Mutating a helical minibinder against the Gerola-Olson chlorosome protein

The starting design is a three-helix minibinder of 76 residues: SLSPKDKRRLETIFENAKTLLEIAEIGRIIFDEAEKNGKSLRKAFIEWLKKILEKLEDKGEVFKELRDKVKALLNQ

Its target is the Gerola-Olson chlorosome protein from Chlorobiaceae: MANETNDLAGAINGLIDTIGKLGQQQIEMLNSGIKTASDMVGPLGKTSTDLAGNLINTVNQVLQNVSSTISGNASK

Backbone model:
Amino acid sequence: MANETNDLAGAINGLIDTIGKLGQQQIEMLNSGIKTASDMVGPLGKTSTDLAGNLINTVNQVLQNVSSTISGNASK
Amino acid sequence: SLSPKDKRRLETIFENAKTLLEIAEIGRIIFDEAEKNGKSLRKAFIEWLKKILEKLEDKGEVFKELRDKVKALLNQ
Repeated sequence: MANETNDLAGAINGLIDTIGKLGQQQIEMLNSGIKTASDMVGPLGKTSTDLAGNLINTVNQVLQNVSSTISGNASK
Repeated sequence: SLSPKDKRRLETIFENAKTLLEIAEIGRIIFDEAEKNGKSLRKAFIEWLKKILEKLEDKGEVFKELRDKVKALLNQ
């Protein structure tokens, strides 16, 4: 009975972790691209990669909000 | 100037980040509504999984692992 709720929250958090790992992979690709781009392109390349990084950071913030909502529901 | 390969890499990162943000925001909305309306966590999770699959149906190889995980969770 309590195990059903814990298993569900675990599945949801597992999905959140998978999405977060994809976001981290994008950050790693971005950092690798920044190193190459900044050597070759300068400030315009950096501005574009900063905007992409901000989007990925926003994804992580939204996922943390989802995790907090799920934790609040599970404690009820 | 950005090479065509570097430009495509940045565009791909932006597209992936946008997709991840859309998925995360859908989850936030669904779980916020479930909390407010007393909707079961299980029903909210299934709704989110279906929405994620819709968003990922025509996406590339970077989302394959997530797509497969969502399909597996829906088949439980």

Binder helix 1 lies along the target's helical stretch from S48 to N73 and also reaches target Q26, M29 and L30. Helices 2 and 3 cover the target from L8 to L22. The contacts are mostly hydrophobic. Structures and outcomes alike come from computer predictions of the interface, with nothing measured in the lab.

Each round mutates the best design so far, called the working design. Residues belong to the binder unless marked as the target's.

1. F14→Y + F31→L changes two rings on helix 1. F14 rests on target S48, L51 and A52, and F31 on target I12, V66 and I70. Predicted binding is much weaker, and the binder cannot be placed reliably. Burying a hydroxyl at 14 or shrinking the side chain at 31 could each be responsible.

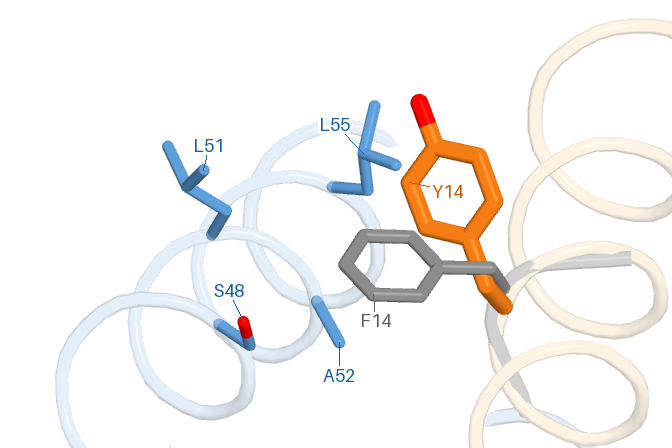
F14→Y overlaid on the earlier pose, with the old side chain gray, the new one orange and target S48, L51, A52 and L55 blue. In every panel, a dashed line is a polar contact in that particular model; a bond that most other predictions lack is treated as absent in the text.

2. In L20→H + F45→L, the original leucine touches target L22 and V59, while the helix 2 phenylalanine covers target L8, A11, I12 and L15. Predicted binding is sharply reduced, leaving the pose uncertain. Polar histidine probably suits its greasy surroundings poorly, and leucine may fill less space than the ring.

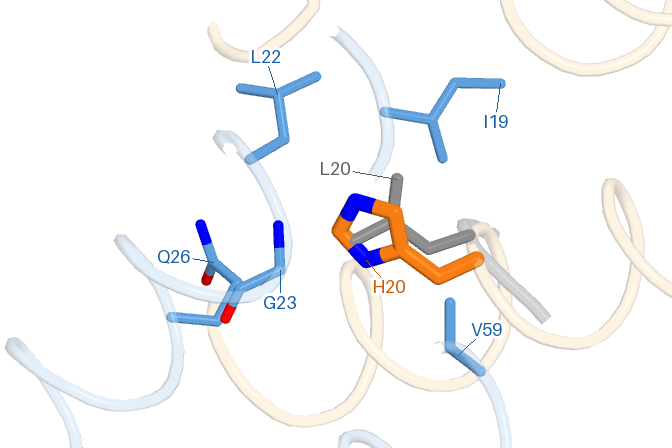
L20→H overlaid on the earlier pose, near target L22, Q26 and V59.

3. K64→A trims a helix 3 lysine that has no lasting contact with the target. Predicted binding is essentially unchanged, and the mutation is not kept. Alanine also stays clear of the target, which likely explains the result.

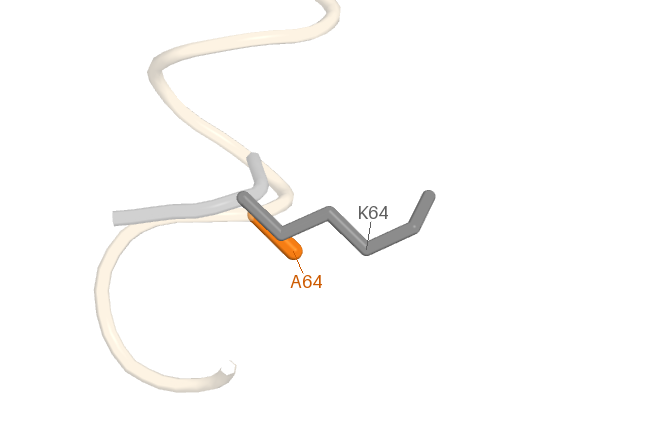
K64→A, with no target residue near enough to draw.

4. F31→L + F45→E replaces two rings that both touch target I12. Predicted binding is far weaker, and no dependable complex emerges. Glutamate would bring a charge into a hydrophobic patch, although F31→L, shared with round 1, may also contribute.

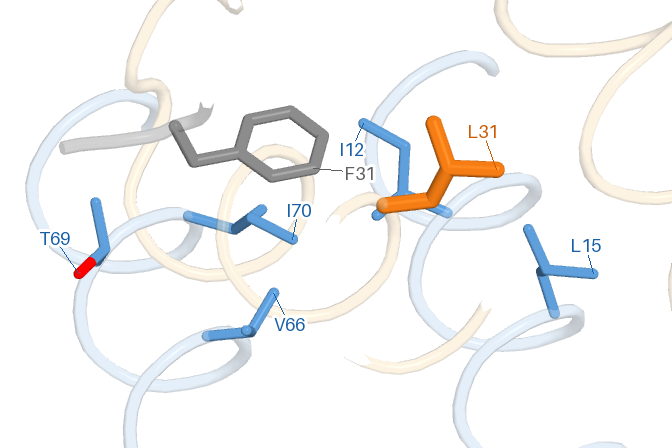
F31→L overlaid on the earlier pose, beside target I12, V66 and I70.

5. F31→S + V70→L removes the ring from target I12, V66 and I70 and enlarges a helix 3 valine that grazes target L15. The pair greatly reduces predicted binding and leaves the placement unresolved. Small, polar serine probably cannot cover the ring's patch, but its effect is not isolated.

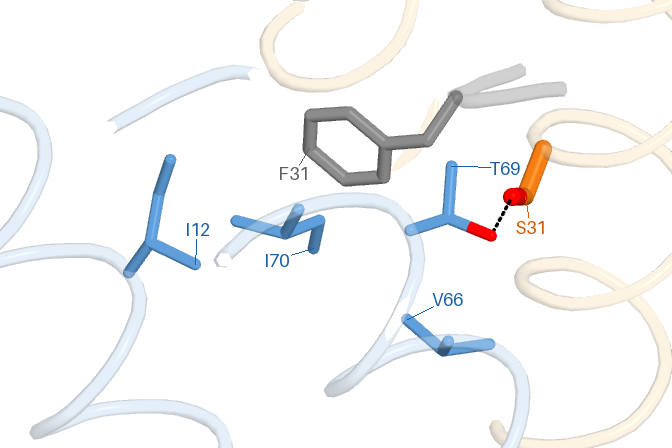
F31→S beside target I12, V66, T69 and I70.

6. N16→S + F45→W alters a hydrogen-bond partner of target Q26 and the ring over target L8, A11, I12 and L15. Predicted binding is much weaker, with no trustworthy pose. Serine may be too short for the bond, or tryptophan too bulky for the site.

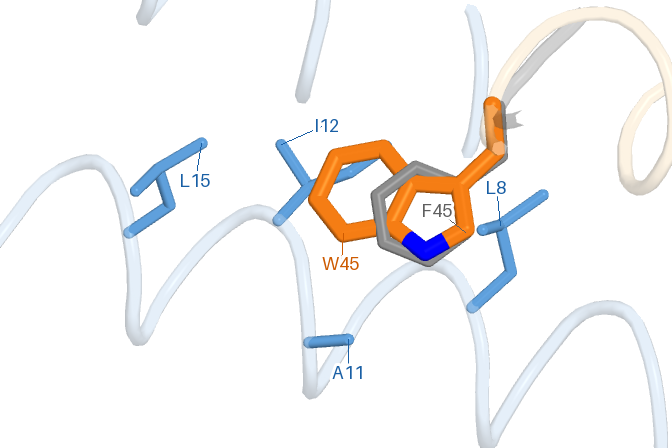
F45→W beside target L8, A11, I12 and L15.

7. A24→Q lengthens a helix 1 residue that sits against target V62 and L63. This mutation alone makes predicted binding far weaker, and the docking becomes uncertain. The helices likely approach too closely here to admit a long polar side chain.

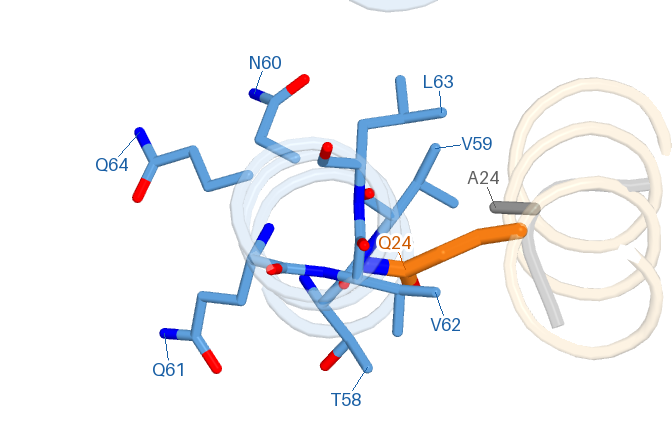
A24→Q overlaid on the earlier pose, near target V59, V62 and L63.

8. E35→K reverses a charge near the end of helix 1, where glutamate touches target T69 and N73. Predicted binding is improved, and K35 joins the working design. Lysine still touches target T69 but lies near the positive target K76, so the local contacts do not explain the gain. Elsewhere, R9 now meets target G33.

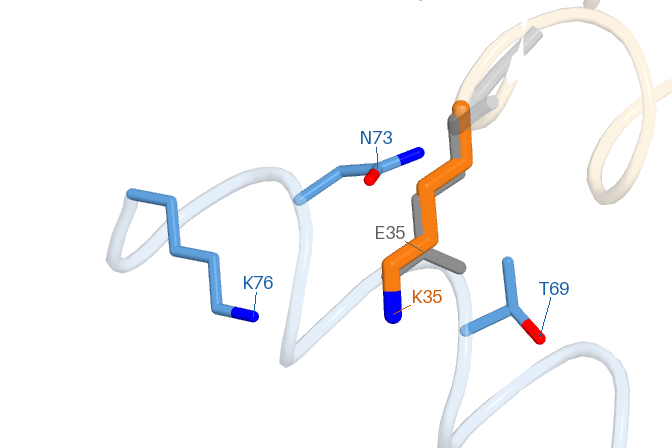
E35→K with target T69, N73 and K76.

9. R9→H + N16→G changes the arginine against target G33 and the asparagine bonded to target Q26. Predicted binding is greatly reduced, and no clear arrangement is found. Glycine cannot supply the side-chain bond and tends to loosen helices, though histidine may share the blame.

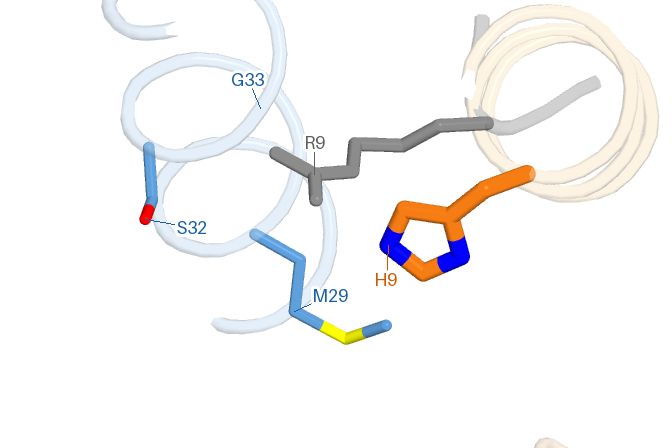
R9→H near target M29, S32 and G33.

10. L41→M swaps a helix 2 leucine nestled among target L8, I12 and I70. The result is much weaker predicted binding. Methionine only brushes target L8, suggesting that its flexible, unbranched chain fills this site poorly despite being hydrophobic.

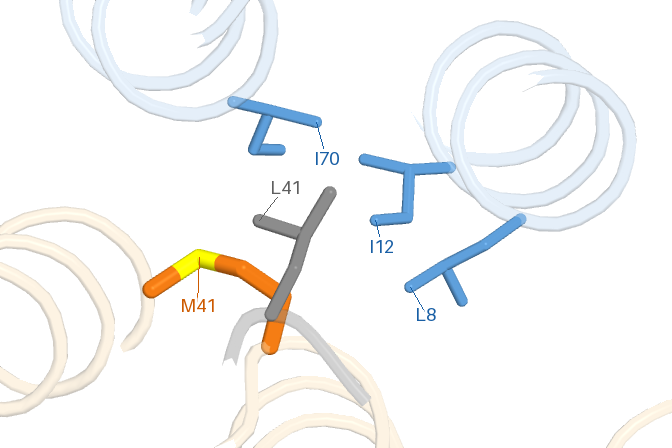
L41→M with target L8, I12 and I70.

11. R28→K + K35→E shortens the arginine lying on target V62 and reverts the lysine beside target T69 and K76. Predicted binding is reduced. Target V62 and T69 both remain in contact, so packing offers little explanation. Round 8 suggests that losing K35 accounts for at least part of the drop.

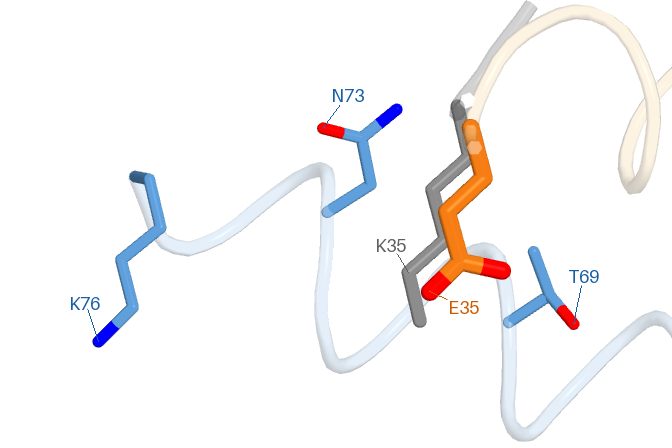
K35→E with target T69, N73 and K76.

12. R9→M + D32→S removes two charges from helix 1, where R9 touches target G33 and D32 hydrogen-bonds to target T69. Predicted binding is stronger, and both mutations are carried forward. M9 spreads over target M29, G33 and M40, while S32 hardly reaches target T69. Added hydrophobic contact is a plausible cause, but neither mutation is tested alone.

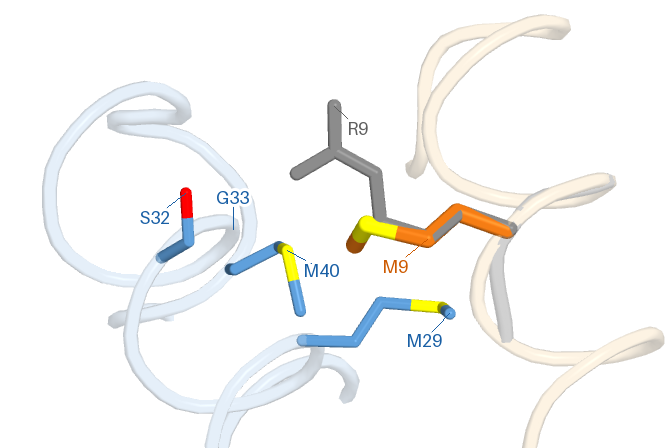
R9→M among target M29, S32, G33 and M40.

13. D6→T + K69→E acts on helices 1 and 3. D6 touches target M40 and sits near the similarly negative target D39, and K69 leans on target L15 and T18. Predicted binding is improved, so both enter the working design. T6 and S3 now hydrogen-bond to target D39, E69 does so to target T18, and L2 reaches target L44. Trading repulsion for hydrogen bonds probably helps, though E69 may contribute too.

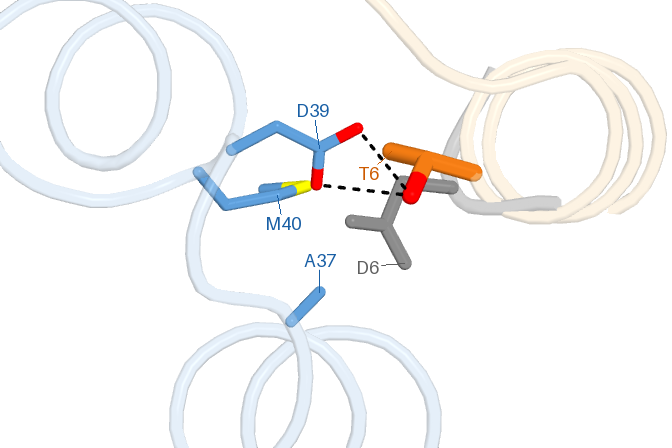
D6→T near target A37, D39 and M40.

14. L21→A + E25→K changes the middle of helix 1, where L21 covers target T58 and V59 and E25 lies against target V62. Predicted binding is far weaker. Both new side chains merely skim the target, and S3 loses its bonds to target D39. Thinner central packing may unsettle the whole helix.

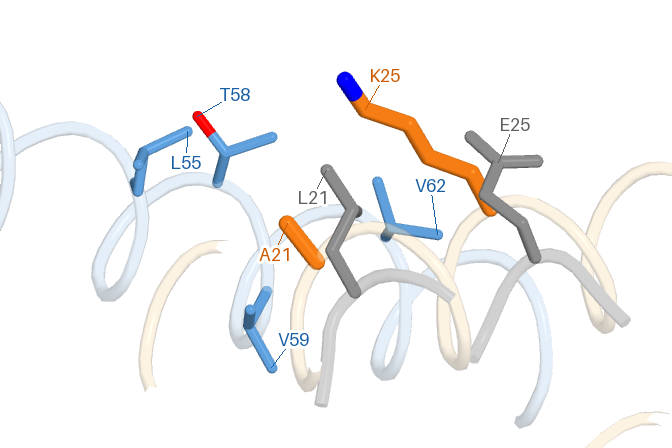
L21→A + E25→K facing target L55, T58, V59 and V62.

15. L41→F + L66→I replaces one leucine touching target L8, I12 and I70 and another touching target T18, I19 and L22. Predicted binding is about the same, and neither is kept. F41 settles on target T69 and I70, and I66 retains target I19 and L22. Unlike methionine at 41, the ring may make up for lost packing with new contact.

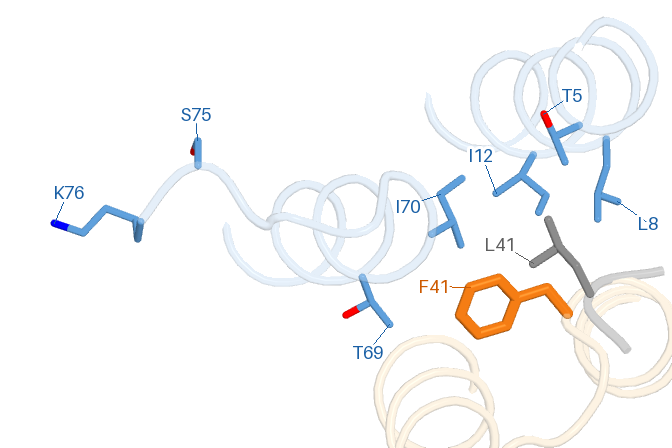
L41→F near target L8, I12, T69 and I70.

16. F14→I + K39→I changes the ring on target S48, L51 and A52 and a loop lysine with no persistent target contact. This leaves predicted binding roughly unchanged, and the working design stands. I14 still meets target L51 and A52, and I39 stays off the interface. A ring therefore seems dispensable at 14.

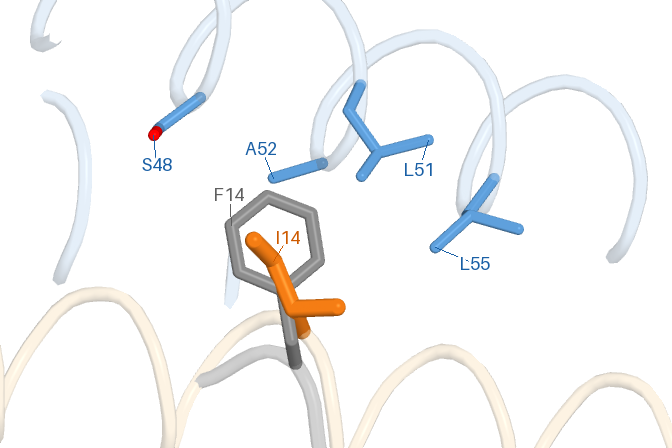
F14→I beside target S48, L51, A52 and L55.

The best design comes from round 13 and carries D6→T + R9→M + D32→S + E35→K + K69→E. Its predicted binding is much stronger than the starting design's, and its interface is modelled with confidence.

Its sequence is: SLSPKTKRMLETIFENAKTLLEIAEIGRIIFSEAKKNGKSLRKAFIEWLKKILEKLEDKGEVFKELRDEVKALLNQ

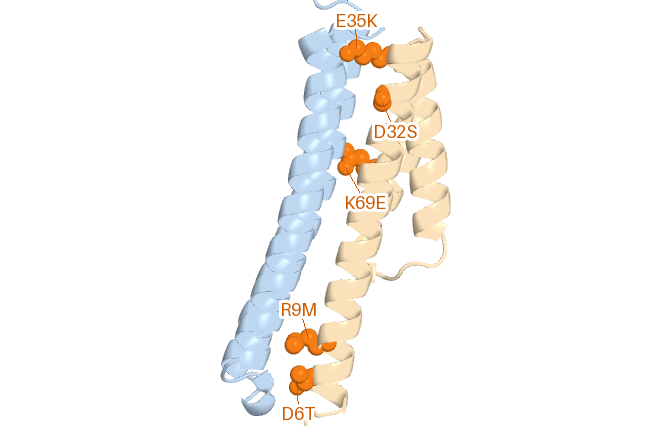
The final complex, with the target pale blue, the binder pale orange and side chains that differ from the start as orange spheres.

Against this target, the predictions favor a broad, closely fitted hydrophobic face. F31, L41, F45 and W48 cover the region around target I12 and L15. L20, L21 and A24 follow target T58 to L63, while F63 and L66 meet target L22. The clearest preferences, from single mutations, are for small alanine over glutamine at 24, leucine over methionine at 41, and lysine over glutamate at 35. In paired changes, isoleucine at 14 or 66 and phenylalanine at 41 are tolerated.

At the edges, the predictions favor a neutral hydrogen-bonding residue at 6 facing target D39, together with glutamate at 69 by target T18, and methionine at 9 together with serine at 32. They disfavor variants that put polar groups into the hydrophobic face, trim L21, or replace F31, F45 or N16, the partner of target Q26. These last lessons come from paired mutations, so each position's share remains an inference.